Reading an antibody interface on a Neisseria toxin-antitoxin protein

The target is a toxin-antitoxin system protein from Neisseria, or possibly one domain of it.

Target sequence: MDSEAQRRHNRRIASIRTGKAWLMNDSKWQKIFDVVFAETGQQFAKAKMLGDERMYDMRLEIYSEDLRGYSDDWIAGPLKLSEIEYIETVLPPDVCAARLTQAIRERGQYEFEIKDQTLTIYGYL

Starting antibody Fv: VH: QVQLQQSGGGSVKPGGSLKLSCSASGFNIKYSTMSWVRQTPEKRLEWVASMKLGGRTLYPDTVKGRFTISRDTVKNIVYLQMSSLRSEDTAMYYCVRTYRGDKYWGQGTTVTVSS VL: DVLLTQTPLSLPVSLGEQASISCRSSQSVVSYNGDTYLEWYLQKPGQSPKLLIYKVSNLASGVPDRFSGSGSGTDFTLKISRVEAEDLGIYYCFQGTPNSYTFGGGTKLEIK

Folding the sequences together gives this model.
Amino acid sequence: MDSEAQRRHNRRIASIRTGKAWLMNDSKWQKIFDVVFAETGQQFAKAKMLGDERMYDMRLEIYSEDLRGYSDDWIAGPLKLSEIEYIETVLPPDVCAARLTQAIRERGQYEFEIKDQTLTIYGYL
Amino acid sequence: QVQLQQSGGGSVKPGGSLKLSCSASGFNIKYSTMSWVRQTPEKRLEWVASMKLGGRTLYPDTVKGRFTISRDTVKNIVYLQMSSLRSEDTAMYYCVRTYRGDKYWGQGTTVTVSS
Amino acid sequence: DVLLTQTPLSLPVSLGEQASISCRSSQSVVSYNGDTYLEWYLQKPGQSPKLLIYKVSNLASGVPDRFSGSGSGTDFTLKISRVEAEDLGIYYCFQGTPNSYTFGGGTKLEIK
């Protein structure tokens, strides 16, 4: 049985979701992490979580199917992918934004932007 | 509510072994970083083991090879197996959950290593 | 591994006075993205440590604004603008990397 704290959290997340478009499932996160690593070598990002004012370091990788739906971070513990509002990552200076844009679009429908060598990928809008 | 209930402490002689347990409720230990942190009689805090997502384990050099963190994800229990114990391992041992930057501490379990 | 050195080890104060605690790291604790993962904890008698400040200067939820953190590189400071009785206990600085965690040696804040 879920704890009262977990149930309260789940209700809060559900409330936030009613005001937003939910853009990403776990499979889409996995695919775009793979694209970003393949094109840039970048393994790290900052994540903004729904209903949380803090930004968390995260790794751009997902563990096996038994652990699906979570990503590790720097020191803060695992982050649930379905609760990521957006991630930001700084691109290496030699990464061409136009090429990265094309690579992402070839892998699926994603909401993202690249500004000032920073890639932002939206889980919710 | 998140709870960490610890057990398994006690007194042993140098060279002895103990296994500490940390029973978790209100969350699944598989999806949290679980750690052991000890507080010496001098009130120093020392990290001694972590288990991260995917079962990866980490230890400081002071206990590497002597301490082993493990878990039972069915029973939702984290363990610390301590071997080759020394007097400097005497401490209060805390089980700690890290989730989204927040740390949740168990009540502590005393380990005393003395002749 | 990073070593954290706290000074002073004991800090006697009168209620209402300012307190200042220093934490120095043996090497930079700045992450790949420019964040510094340095935290401050307070352990009151009979309790587990509680988070006060994360990422150098951000107050944890419910922490009064008389607490502040600052610093960069290897030198970090916790300040309490006006010490109250509930602020007494042992303060620890802390840093984490993906591979290790380190606590400072602790600073006991006590009444003069």

The site spans helix, strand and loop residues near the target's N-terminus and between F44 and E83. Binder residues carry HC (heavy chain) or LC (light chain), numbered sequentially along each; unprefixed residues are the target's. All structures and binding effects here are computed, not measured. Each trial alters the template, the best design so far, and is compared with it.

Trial 1. HC L53 nestles against Y63, L67, Y70, S71, D72 and P78, while LC N33 touches K46 and hydrogen-bonds to D57. What follows from HC L53Q with LC N33T?

Result: Predicted affinity decreases sharply, and no reliable pose emerges. A polar amide may suit this largely hydrophobic patch poorly, though either change could be responsible.

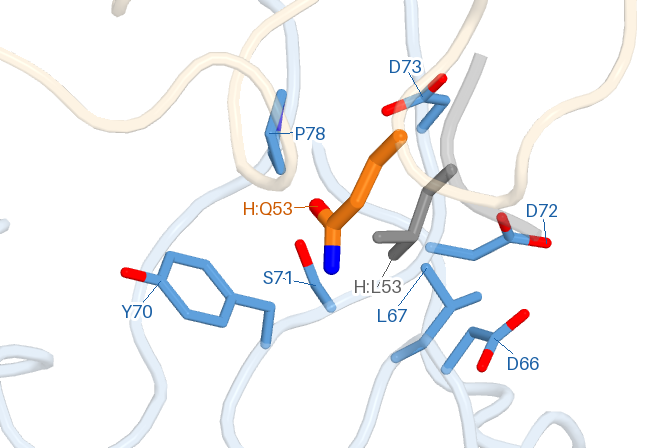
HC L53Q near L67, Y70 and P78, with the old side chain gray, the new one orange and target residues blue. Throughout, dashed lines are the polar contacts of just the one model drawn; some don't hold up in repeat predictions, and the text doesn't count them.

Trial 2. HC L53I rebranches that same leucine, and LC Y32E replaces a ring that touches F44 and W74 and bonds to the A45 backbone. How does the pair fare?

Result: Predicted affinity decreases. Isoleucine misses Y63 and S71, and glutamate keeps only F44, suggesting a looser fit at both positions.

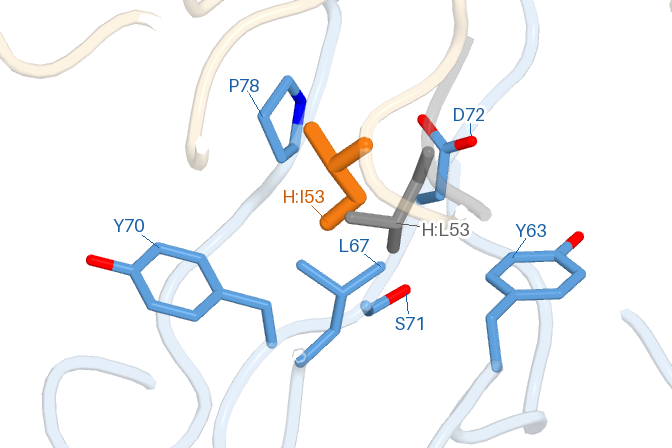
HC L53I beside Y63, L67, Y70 and P78.

Trial 3. HC R100 lies against M49 and Y56, makes backbone hydrogen bonds with R54, Y56 and A76, and salt-bridges E83; LC T97 grazes W74 and I75. What do HC R100F and LC T97S do?

Result: There is a large decrease in predicted affinity, with no dependable pose. Phenylalanine's lack of a polar group for E83 may contribute.

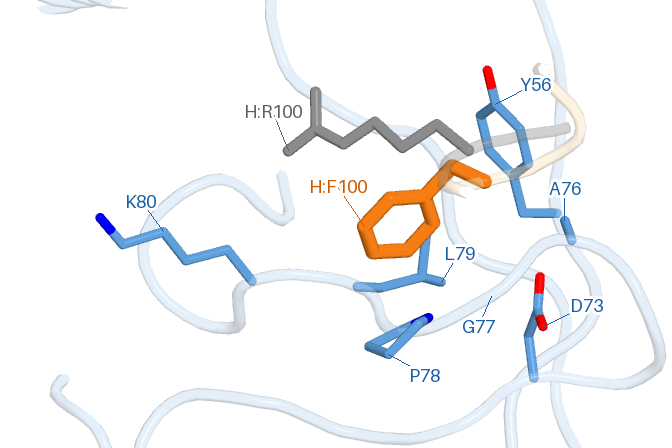
HC R100F overlaid on the template's pose, near Y56, A76 and P78.

Trial 4. HC K52 hydrogen-bonds to the W74 backbone, and HC R100 pairs with E83. What about HC K52R with HC R100Y?

Result: Predicted affinity increases, and both changes enter the template. HC R52 salt-bridges D72 and rests on W74. HC Y100 meets M49, P78 and L79 and hydrogen-bonds to E83 and the K80 backbone, while HC Y99 gains Y70 and P78. Tyrosine plausibly combines ring packing with a polar tip, but the credit cannot be divided.

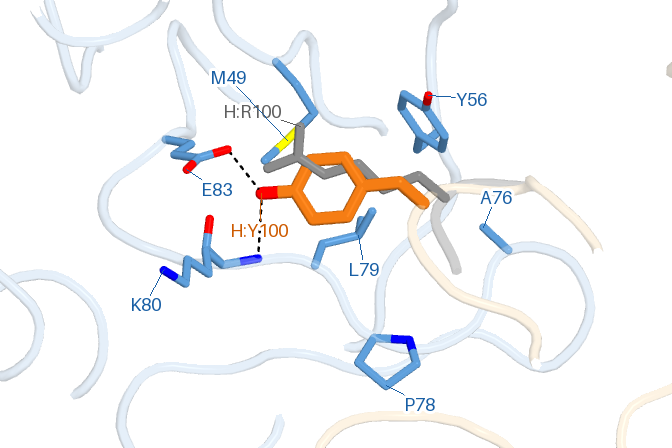
HC R100Y among M49, P78, L79, K80 and E83.

Trial 5. HC G101 bonds backbone to backbone with A76, and LC Y32 touches F44 and W74. What happens with HC G101F and LC Y32D?

Result: Predicted affinity decreases steeply, and the pose becomes uncertain. The heavy-chain loop may need glycine's small size or flexibility; losing the light-chain ring could also matter.

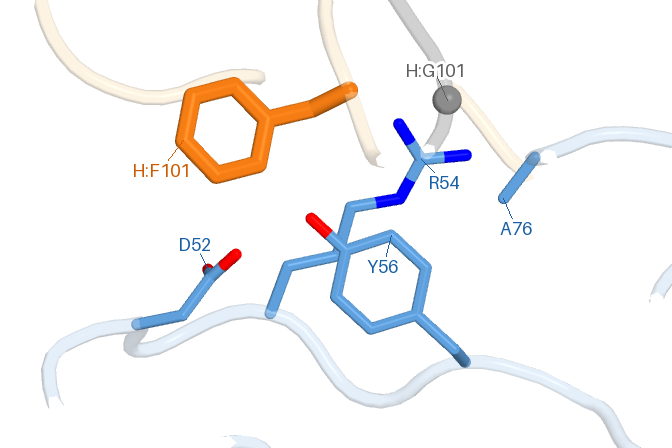
HC G101F near R54, Y56 and A76.

Trial 6. HC G101P alters the same partner of A76, and LC P98R replaces a proline resting on W74. What is the effect?

Result: A large decrease in predicted affinity comes without a trustworthy pose. Proline restricts the backbone and lacks an amide hydrogen, possibly disturbing the A76 pairing.

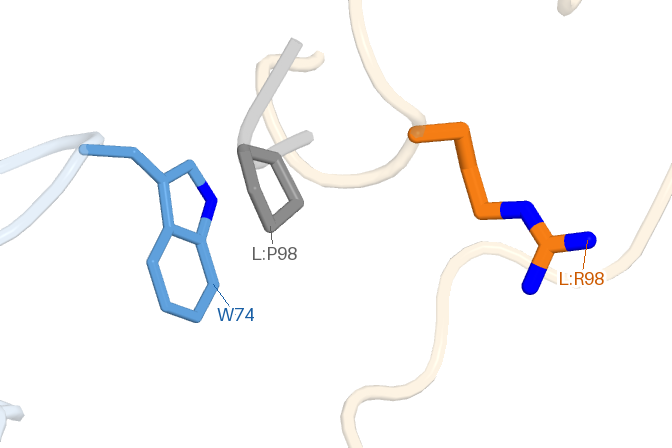
LC P98R overlaid on the template's pose, beside W74.

Trial 7. HC Y100 contacts M49, the P78 to K80 stretch and E83, while LC S31 skims W74. How do HC Y100R and LC S31D compare?

Result: Predicted affinity decreases. Arginine salt-bridges D52 and E83 but gives up P78, L79 and K80, and LC D31 sits near the like-charged D57. Lost packing and repulsion may outweigh the salt bridges.

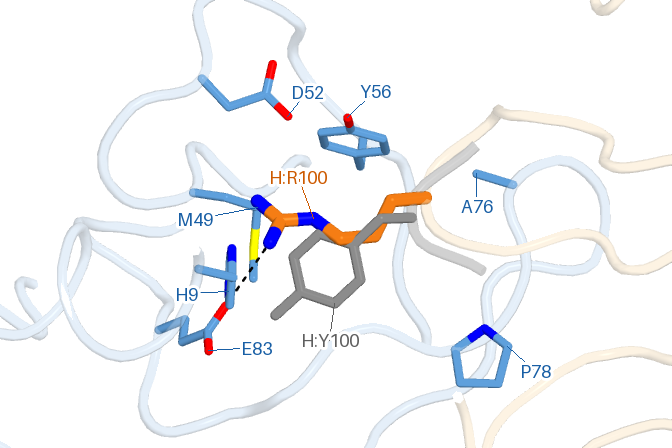
HC Y100R among M49, D52, Y56 and E83.

Trial 8. Where HC G101 pairs with A76 and LC S31 brushes W74, what do HC G101R and LC S31T bring?

Result: The decrease in predicted affinity is large. Threonine packs against W74 and arginine keeps the A76 bond, but approaches the positive R54. Repulsion may add to a broader cost of replacing glycine.

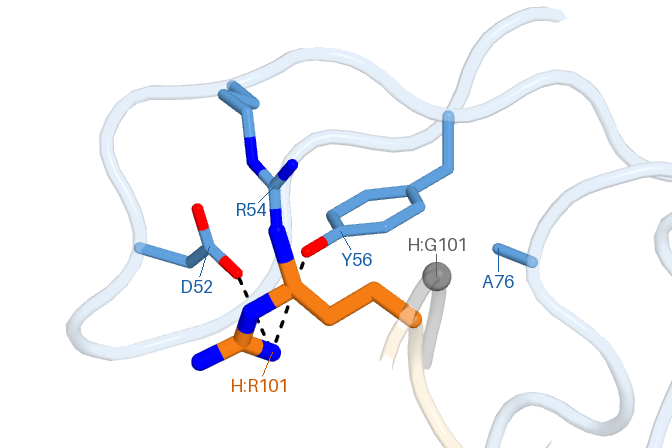
HC G101R near D52, R54 and A76.

Trial 9. HC Y31 leans on L67 and Y70, and HC Y100 on M49, P78 and L79. What comes of HC Y31W with HC Y100R?

Result: Predicted affinity decreases. Tryptophan loses L67, while arginine regains its salt bridges but nears the positive R12. Two setbacks with this reversion suggest, without isolating it, that tyrosine suits HC 100 better.

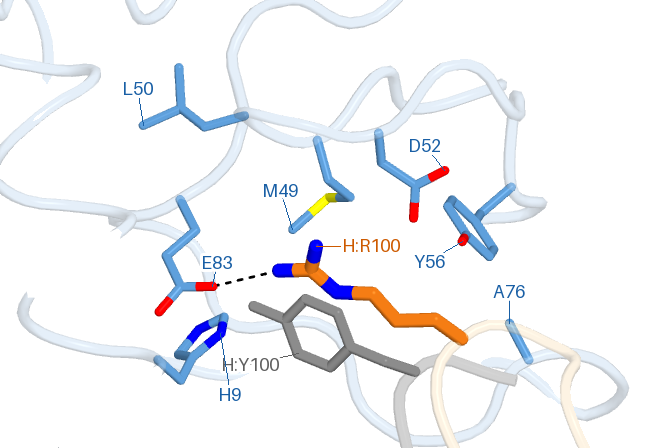
HC Y100R near H9, D52 and E83.

Trial 10. HC G26 makes a backbone hydrogen bond with S3, and HC Y99 lies against Y70 and P78. What do HC G26D and HC Y99W yield?

Result: Predicted affinity increases greatly, and the template takes both. HC D26 bonds to and packs against S3, and HC W99 instead contacts A5, Q6 and H9. HC Y100 trades M49 for H9, and HC Y31 gains a hydrogen bond to D66. Engaging the N-terminal helix probably helps, though neither change is tested alone.

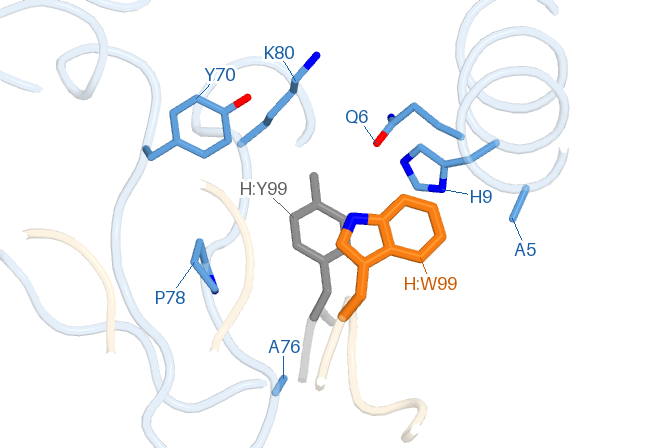
HC Y99W among A5, Q6, H9, Y70 and P78.

Trial 11. HC L53 occupies the patch around L67 and Y70, and LC D35 salt-bridges K46 while lying near the negative D57. What about HC L53F with LC D35N?

Result: Predicted affinity decreases. Asparagine bonds to D57 but loses the salt bridge. Phenylalanine misses S71, and HC K30 and HC Y31 shed contacts with D66, perhaps displaced by the ring.

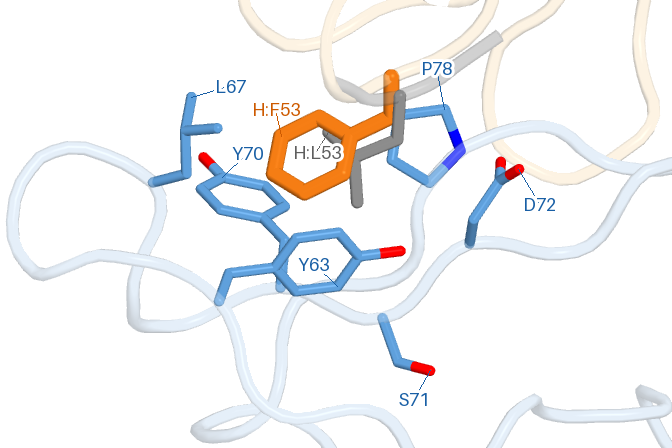
HC L53F beside Y63, L67, Y70 and P78.

Trial 12. LC D35 pairs with K46, and LC Y101 packs against W74 and bonds to its backbone. How do LC D35A and LC Y101L fare?

Result: The pair decreases predicted affinity. Alanine only grazes D57, and leucine only skims W74 and I75. Relief from repulsion apparently cannot repay the lost interactions.

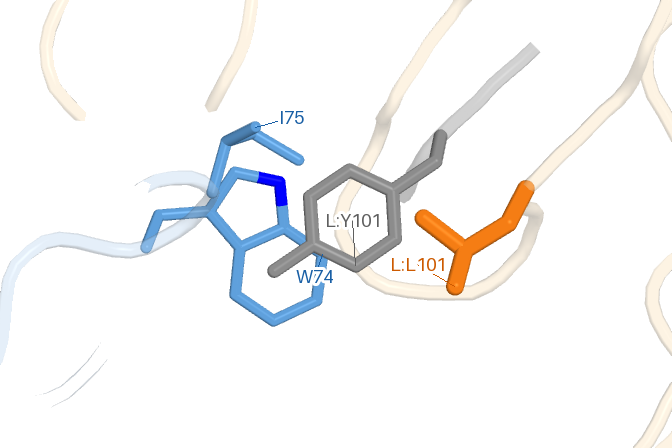
LC Y101L beside W74 and I75.

Trial 13. HC Y31 bonds to D66 and touches L67 and Y70; HC G101 pairs with A76. What follows from HC Y31N and HC G101M?

Result: Predicted affinity decreases sharply. Asparagine keeps only Y70, and methionine touches R54, Y56 and A76 without the backbone bond. Contacts appear at D73 and vanish at S3 and D66, suggesting a shifted binder.

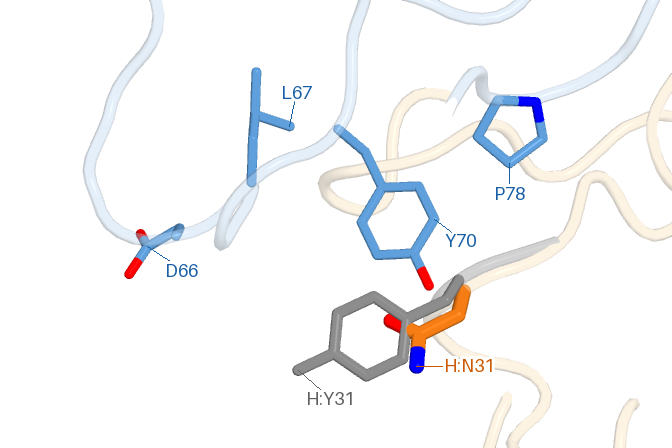
HC Y31N near D66, L67 and Y70.

Trial 14. HC S32 grazes P78, while LC Y37 bonds to D57 and packs against it, W74 and I75. What do HC S32D and LC Y37W do?

Result: Predicted affinity decreases by a wide margin. Tryptophan loses W74 but keeps the rest, aspartate still grazes P78, and HC Y31 loses a D66 bond. These modest differences do not fully explain the drop.

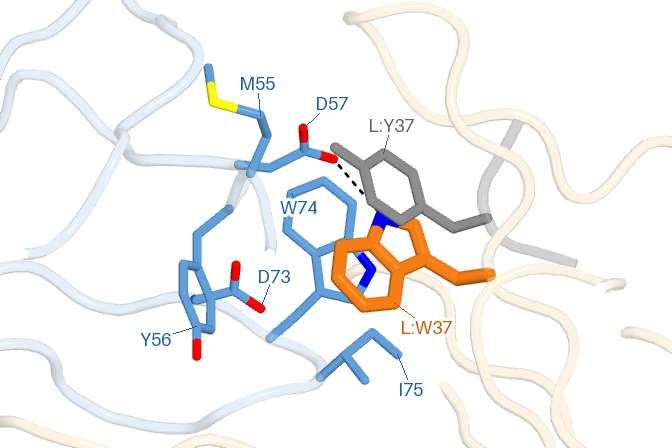
LC Y37W near D57, W74 and I75.

Trial 15. HC Y100 touches H9 and L79 and bonds to A76, K80 and E83; LC D35 pairs with K46. What happens with HC Y100Q and LC D35L?

Result: A large decrease in predicted affinity follows. Glutamine preserves those hydrogen bonds but loses H9, and leucine cannot salt-bridge K46. The missing ring, the missing charge or both may be responsible.

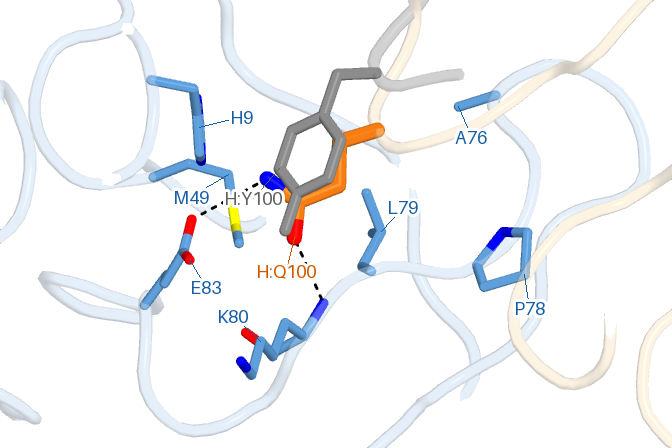
HC Y100Q among H9, L79, K80 and E83.

Trial 16. LC Y32 rests on F44, and LC P98 on W74. What is the effect of LC Y32K with LC P98L?

Result: Predicted affinity decreases. Lysine finds no lasting partner and leucine scarcely reaches W74, so the original rings probably fit these aromatics better.

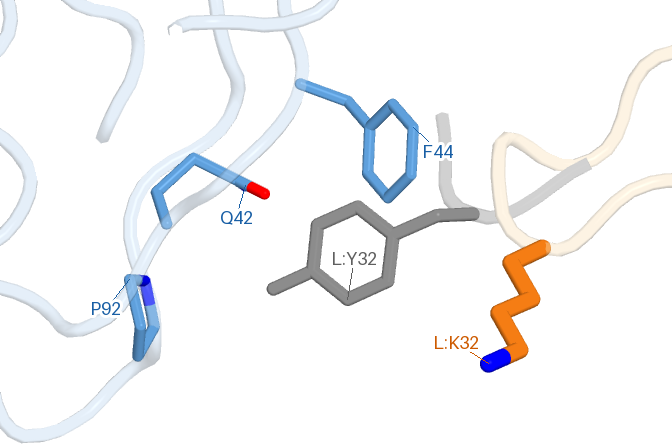
LC Y32K near Q42, F44 and P92.

Trial 17. HC F27 brushes M1, and HC G54 skims Y63 and L67. How do HC F27L and HC G54D fare?

Result: Predicted affinity decreases steeply. Leucine grazes D2, aspartate approaches the negative E61, and HC K30 and HC Y31 lose D66 contacts. Repulsion or altered loop shapes could be the cause.

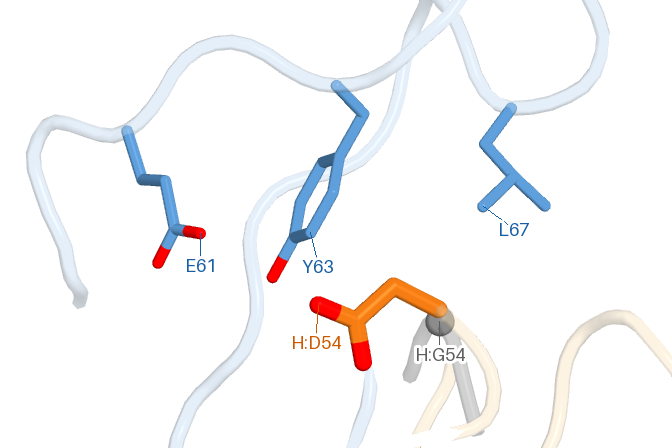
HC G54D near E61, Y63 and L67.

The best design is that of trial 10, carrying HC G26D, K52R, Y99W and R100Y with the light chain unchanged. Its interface is modelled with confidence, and its predicted affinity is far above the starting design's.

Final sequences: VH: QVQLQQSGGGSVKPGGSLKLSCSASDFNIKYSTMSWVRQTPEKRLEWVASMRLGGRTLYPDTVKGRFTISRDTVKNIVYLQMSSLRSEDTAMYYCVRTWYGDKYWGQGTTVTVSS VL: DVLLTQTPLSLPVSLGEQASISCRSSQSVVSYNGDTYLEWYLQKPGQSPKLLIYKVSNLASGVPDRFSGSGSGTDFTLKISRVEAEDLGIYYCFQGTPNSYTFGGGTKLEIK

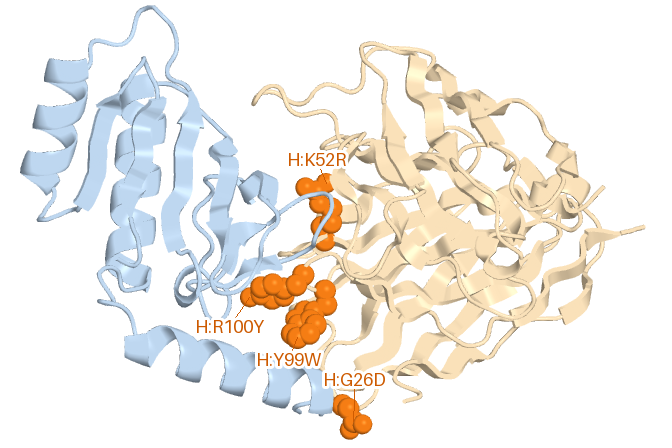
The final complex, with the target pale blue, the binder pale orange and side chains that differ from the start as orange spheres.

Since changes came in pairs, each preference is an inference. The predictions favor HC W99 against the N-terminal helix, HC D26 at S3, a ring with a polar tip at HC 100 for H9, L79 and E83, and glycine at HC 101 beside A76. They also favor HC L53 in the hydrophobic patch, HC Y31 at D66 and L67, and positive HC R52 at D72. The light chain does best with LC Y37, LC P98 and LC Y101 around W74, LC Y32 on F44, and negative LC D35 at K46. They disfavor any of the tested replacements for HC G101, charges at LC 32, a reshaped HC 53, and new like charges near R54, D57 or E61.